# Mutations in a minibinder against a YCII-related protein

The target is a YCII-related domain-containing protein from Actinomycetota.

Target sequence: MKYVILIHSNPQPWGHPTTDYIPEQQALPKADSDRMTAEFEQILTEMSENGELEGGQALGDPTSARLYRWAGGKPIATDGPYAEAKEHLAGFFLINVASQERAEEIVAKFSGPGETVELRPIWEG

Starting binder sequence: GREELEAEEKALEEIIATLQEIADTIIQTVAALINLADSTGSGEIRAEAKAIMKALQKILGKTFVAIHRNFDALGEVRYRLAQ

Folding the sequences together gives this model.
């Protein structure tokens, strides 16, 4: 079963890993932050060894993005992110897992305070 | 100093880019080994493809952890540069 994990975040300044730049994550006690980092590294290792991780990318600053909208029979480009968004897509992971329960277990380990992690099934027809 | 931090920033960026290229290559190689294992009529070739795949998946795990740790190091350097 294939899913995409979408990281929606607003790190300030823009940087990766996003959790280093989020006030809610920066406010965590060091022991909690270290535990979350260890759990994340452990799940990444496990996913890779099980063949569950098929790819992923960290994305650049949304201010460097261009938006293309169809108008007057052609694409019209404008700079920057959607003006009203509070969070922006910061990265994604492509996963292939045996069950939805496994996908949810993985997403829980990717999740933390101050950002939104979305689990979305891949359209397979 | 600032110049030393900028040099460290550039070095970390290059390390991360190299590790990402390694990860992408491993992912592509694993995909090709899956296709070989699925298409071969040879039990020996299938077993060898799966053994190589398992070894590459272990390296991929280490590669992703290294990327994550180097991003953390890069973030620290960039924080210091912003002071």

Every structure and binding effect described here is a computational prediction, not a measurement.

## Tyrosine in place of Ile27

If tyrosine in place of Ile27 is introduced into the starting binder, our first baseline, binding is predicted to weaken. Ile27, on helix 1, rests against target Glu54. The variant has no reliable bound model, so contacts cannot explain the loss, and the baseline stays.

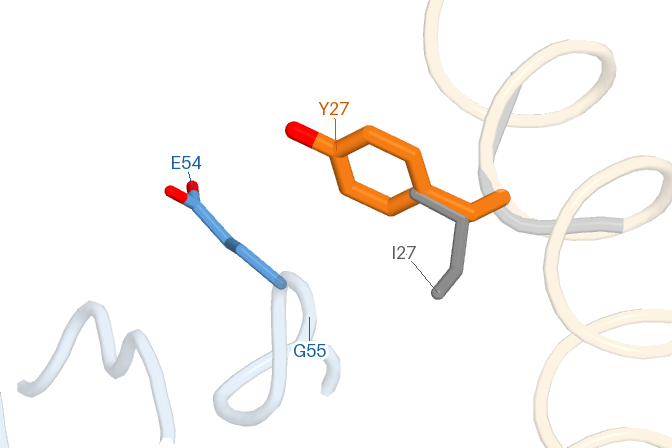
Tyrosine (orange) in place of Ile27 (gray), overlaid on the earlier design's pose, with target Glu54 and Gly55 (blue). These views use one predicted model apiece and draw its polar contacts as dashes; a bond that most other predictions lack is treated as absent in the text.

## Alanine in place of Val65

Assuming the binder acquires alanine in place of Val65, the complex is expected to be far less stable. Val65, on helix 2, packs against target Glu41. No convincing binding mode emerges with alanine, whose single methyl group may be too short to keep that contact. Valine stays.

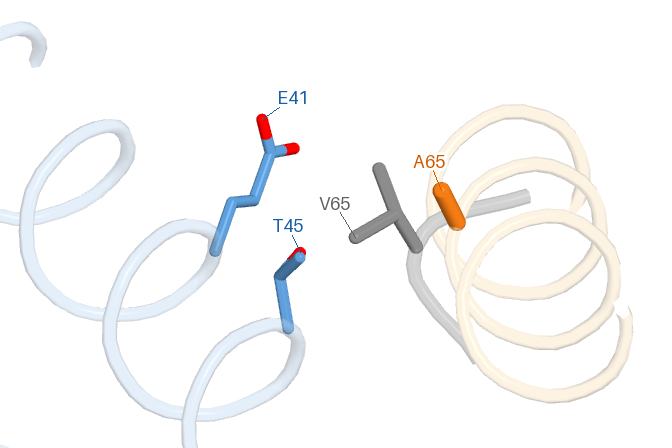
Alanine in place of Val65, overlaid on the earlier pose, with target Glu41 and Thr45.

## Isoleucine in place of Phe71

With isoleucine in place of Phe71, predicted binding deteriorates relative to the baseline. The phenylalanine on helix 2 lies against target His16, while the variant's placement is uncertain. A branched aliphatic group is plausibly a poorer partner for histidine than a flat ring. Phenylalanine is kept.

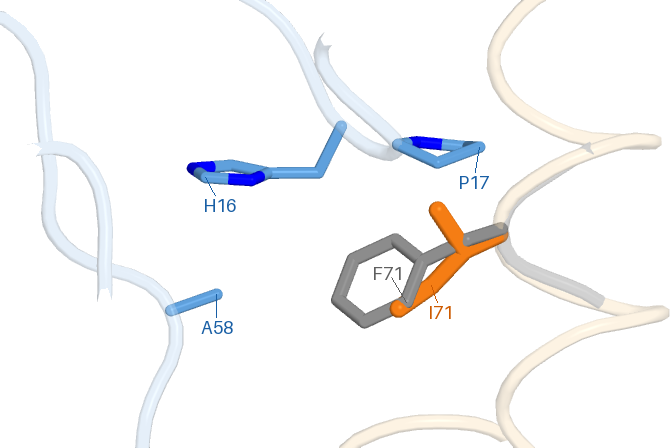
Isoleucine in place of Phe71, overlaid on the earlier pose, with target His16, Pro17 and Ala58.

## Asparagine in place of Gly61

If the binder is given asparagine in place of Gly61, it is predicted to bind far worse. Gly61, on helix 2, only grazes target Thr45 and Ser48, and the variant cannot be placed with confidence. The helices may pass too closely here to admit asparagine's side chain. Glycine remains.

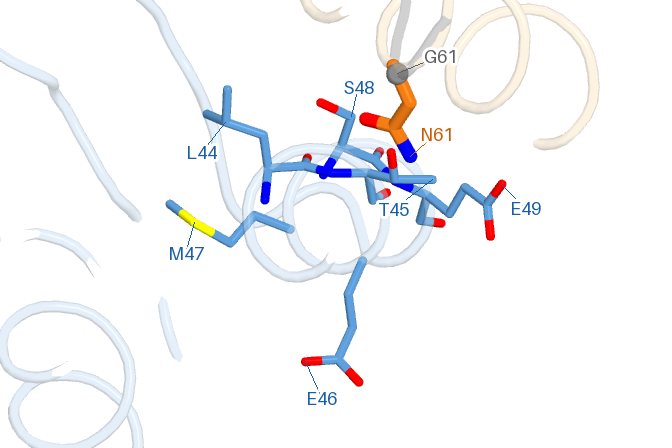
Asparagine in place of Gly61, overlaid on the earlier pose, with target Leu44 through Glu49.

## Proline in place of Phe64

Proline in place of Phe64 yields a binder modelled to grip the target far less firmly. Phe64 contacts target Leu53, and no dependable complex emerges after the mutation. Proline lacks the backbone NH needed for helical hydrogen bonding, so it probably distorts helix 2. The mutation is dropped.

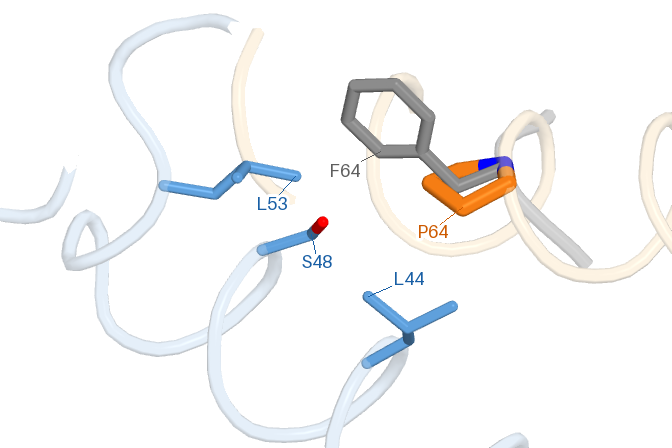
Proline in place of Phe64, with target Leu44, Ser48 and Leu53.

## Leucine in place of Phe64

If leucine is introduced in place of Phe64, predicted binding improves. Leucine keeps the contact with target Leu53, and new packing appears elsewhere: binder Gln57 meets target Ser48, and binder His68 meets target Pro17. A smaller, helix-friendly hydrophobic residue may let helix 2 settle better along the target. This variant becomes the baseline.

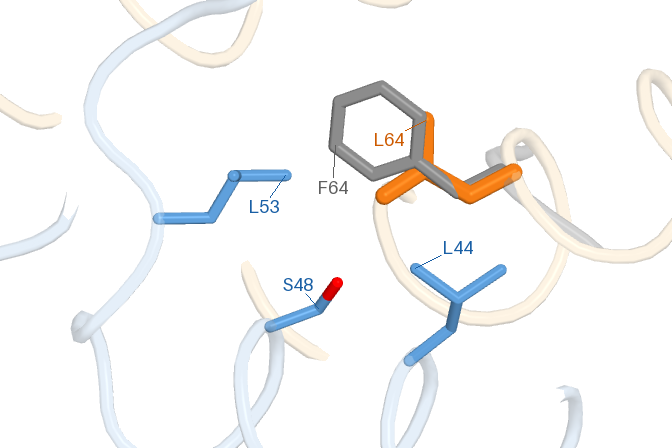
Leucine in place of Phe64, with target Leu44, Ser48 and Leu53.

## Tyrosine in place of Ile27, alongside Leu64

Assuming this baseline acquires tyrosine in place of Ile27, the complex is predicted to be less stable. Where isoleucine touches target Glu54, tyrosine covers both Glu54 and Gly55. Binder Asp24 gains a hydrogen bond to target Gln57, while the binder's own Gln57 loses its packing against target Glu49. Gains on helix 1 may come at the expense of helix 2 in this background. The mutation is not carried forward.

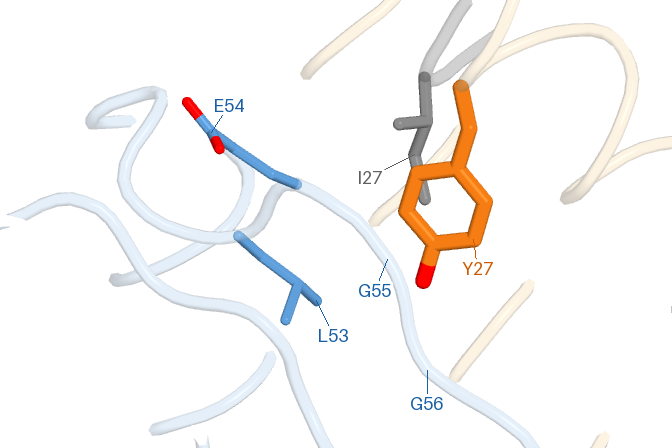
Tyrosine in place of Ile27, with target Leu53, Glu54, Gly55 and Gly56.

## Asparagine in place of His68

For asparagine in place of His68, computed binding deteriorates sharply. From helix 2, histidine packs against target Pro17 and Phe40 and hydrogen-bonds to Glu41. The variant finds no well-defined position on the target. Asparagine can also form hydrogen bonds, but probably lacks the reach and ring surface to serve these partners together. Histidine stays.

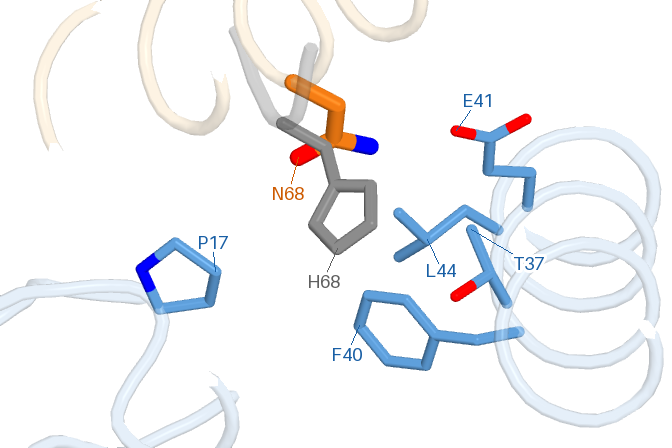
Asparagine in place of His68, overlaid on the earlier pose, with target residues including Pro17, Phe40 and Glu41.

## Phenylalanine in place of Leu60

Given phenylalanine in place of Leu60, the binder is expected to bind far worse. Leu60, on helix 2, sits against target Ser48, and the variant's bound arrangement is unresolved. Both side chains are hydrophobic, which suggests that the trouble is the ring's size or shape. Leucine is retained.

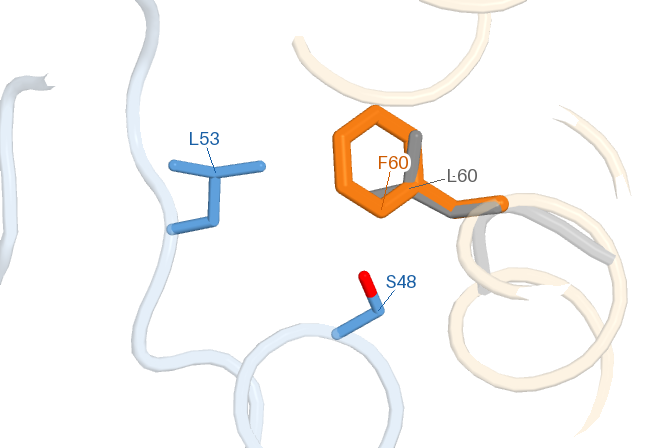
Phenylalanine in place of Leu60, overlaid on the earlier pose, with target Ser48 and Leu53.

## Leucine in place of Arg69

Leucine in place of Arg69 yields a binder with a far weaker predicted grip. Arg69, on helix 2, lies along target Glu41 and forms a salt bridge with it. There is no trustworthy pose for the variant, but leucine cannot pair with a carboxylate, so the missing charge is a likely cause. Arginine stays.

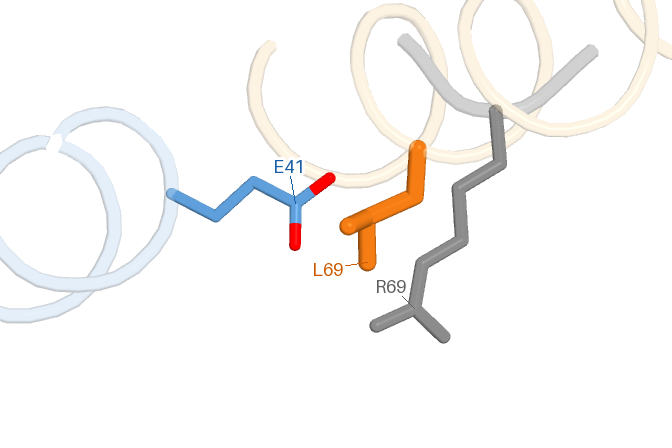
Leucine in place of Arg69, with target Glu41.

## Lysine in place of Asp72

If lysine is introduced in place of Asp72, binding is predicted to improve. The aspartate on helix 2 touches target Pro17 but holds a negative charge near target Asp20. Lysine keeps the Pro17 contact and forms a salt bridge with Asp20, and binder Phe71 gains packing against target Ala58.

Binder Gln57 loses its contact with target Ser48, and binder His68 its hydrogen bond to target Glu41. Turning repulsion into attraction apparently outweighs those losses. The baseline now carries Leu64 and Lys72.

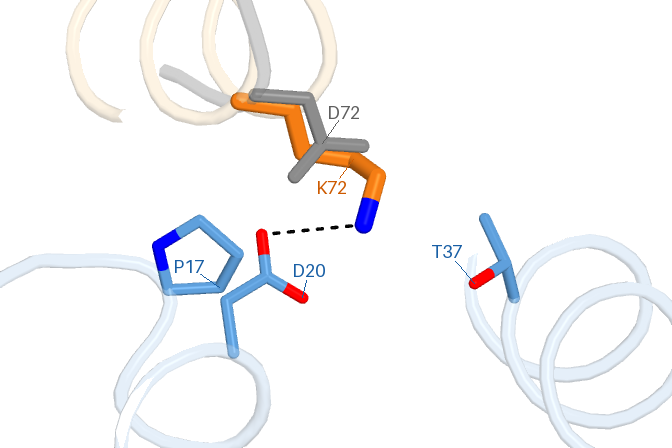
Lysine in place of Asp72, with target Pro17, Asp20 and Thr37.

## Glutamine in place of Gly61

Assuming the binder acquires glutamine in place of Gly61, the modelled complex is far less stable. Glycine skims target Thr45 and Ser48, whereas glutamine leaves the binding mode uncertain. Its extra length and flexibility do not avoid the problem seen with asparagine, consistent with a shortage of room. The baseline is unchanged.

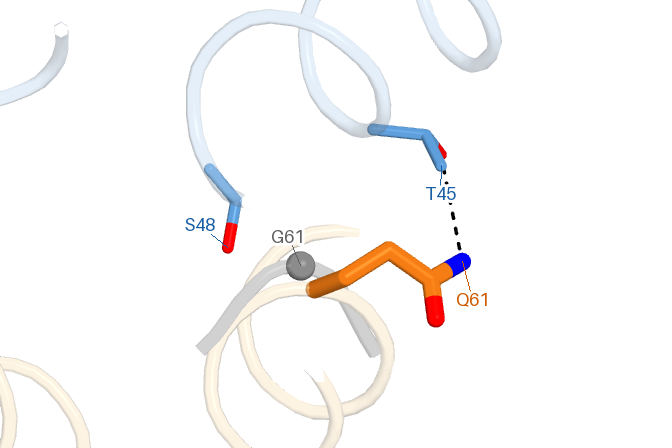
Glutamine in place of Gly61, with target Thr45 and Ser48.

## Threonine in place of Gly61

With threonine in place of Gly61, predicted binding deteriorates steeply. Again no credible complex emerges. Threonine is compact, but it branches right beside the backbone, where it could crowd target Thr45 and Ser48. Glycine stays, a reminder that a residue making little contact is not necessarily free to change.

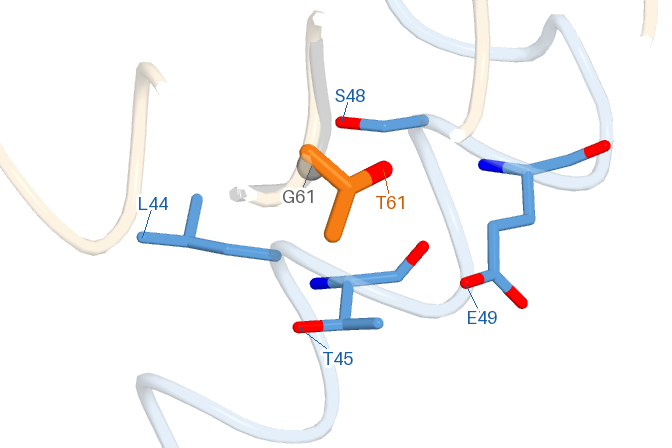
Threonine in place of Gly61, overlaid on the earlier pose, with target Leu44, Thr45, Ser48 and Glu49.

## Proline in place of Leu64

If the binder is given proline in place of Leu64, it is expected to bind far worse. Proline keeps leucine's contact with target Leu53 and even adds target Leu44, so the contacts do not explain the result. Strain within helix 2 is again the likely cost, and leucine is kept.

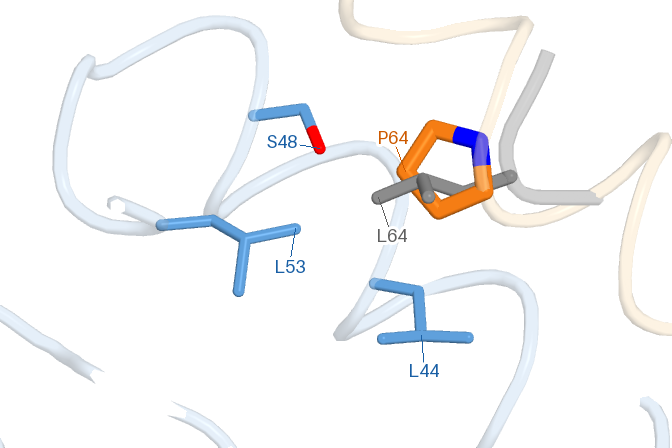
Proline in place of Leu64, with target Leu44, Ser48 and Leu53.

## Phenylalanine in place of Lys58

Phenylalanine in place of Lys58 yields a binder predicted to grip about as firmly as the baseline. In this background, either side chain on helix 2 only brushes target Glu49, which may be why such different chemistry matters so little. Binder His68 regains its hydrogen bond to target Glu41 without a clear overall benefit. Lysine stays.

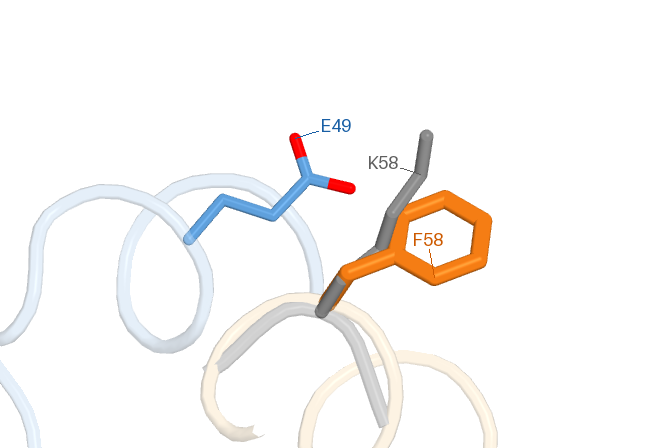
Phenylalanine in place of Lys58, with target Glu49.

## Tyrosine in place of Ile27, alongside Leu64 and Lys72

If tyrosine in place of Ile27 is introduced into the current baseline, predicted binding improves. Isoleucine reaches only target Glu54, while tyrosine spreads across Leu53, Glu54 and Gly55. Binder Gln20 now hydrogen-bonds to the backbone of target Gly56 and packs against target Gln57, which also gains a hydrogen bond with binder Asp24. Binder Leu64 gives up its contact with target Leu53.

Only Lys72 distinguishes this variant from the previous tyrosine variant, so the mutation's value depends on its background. Perhaps the salt bridge seats the binder so that helix 1 can engage the target strand more fully. Tyr27 joins the baseline.

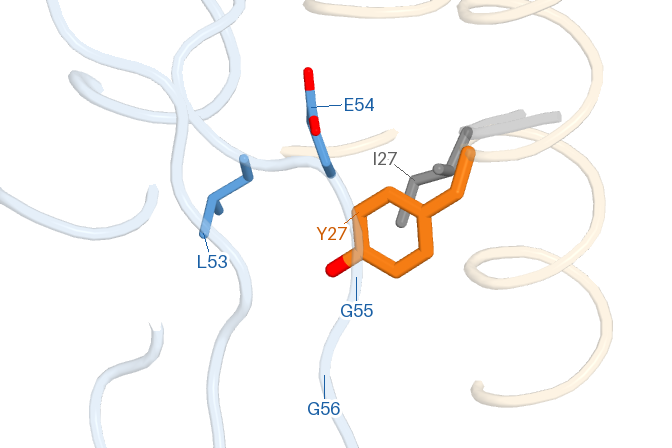
Tyrosine in place of Ile27, with target Leu53 through Gly56.

## Tyrosine in place of Leu60

Assuming the binder acquires tyrosine in place of Leu60, the complex is predicted to be far less stable. Leucine's packing against target Ser48 gives way to glancing contact with Ser48 and Leu53. Binder Gln20 loses its hold on target Gly56 and Gln57, and binder Tyr27 loses target Leu53. As with phenylalanine, a ring seems to fit poorly here, possibly displacing helix 1. Leucine remains.

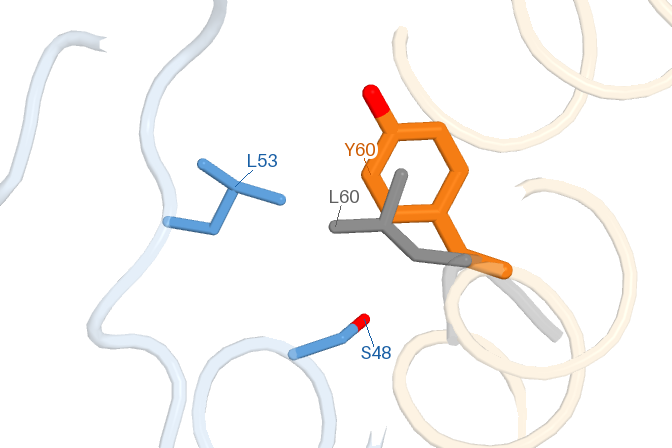
Tyrosine in place of Leu60, with target Ser48 and Leu53.

## The resulting design

The best design combines tyrosine in place of Ile27, leucine in place of Phe64 and lysine in place of Asp72. It is predicted to bind far better than the start, with a confidently modelled interface.

Final sequence: GREELEAEEKALEEIIATLQEIADTIYQTVAALINLADSTGSGEIRAEAKAIMKALQKILGKTLVAIHRNFKALGEVRYRLAQ

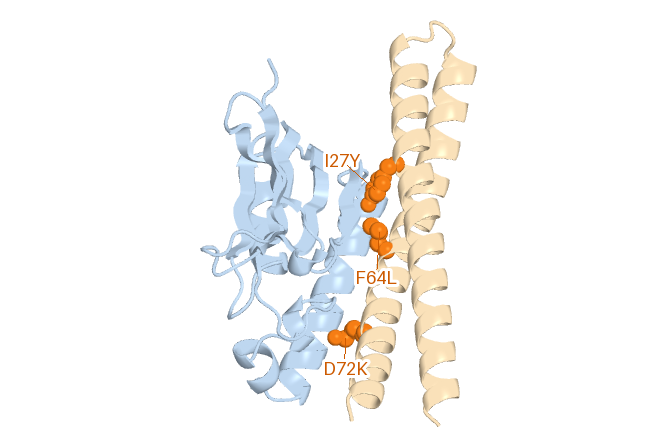
The whole final complex, with the target pale blue, the binder pale orange and the side chains that differ from the start as orange spheres.

## What this target wants from a binder

On binder helix 2, the predictions favor positive charges opposite two target acids: Arg69 for Glu41 and Lys72 for Asp20. Around them, they favor valine at 65 against target Glu41, histidine at 68 spanning target Pro17, Phe40 and Glu41, and an aromatic ring at 71 against target His16 and Ala58. Medium-sized aliphatic leucines suit positions 60 and 64, and glycine is preferred at 61, facing target Thr45 and Ser48. Position 58 looks more tolerant, judging from one substitution.

On helix 1, the predictions favor tyrosine at 27 across target Leu53 to Gly55, with binder Gln20 and Asp24 supplying hydrogen bonds to the strand beyond. Among these variants, that tyrosine helps only once Lys72 has joined Leu64.

They disfavor aromatic rings at 60, added bulk at 61, proline at 64, smaller replacements at 65, 68 and 71, loss of the positive charge at 69, and a negative charge at 72.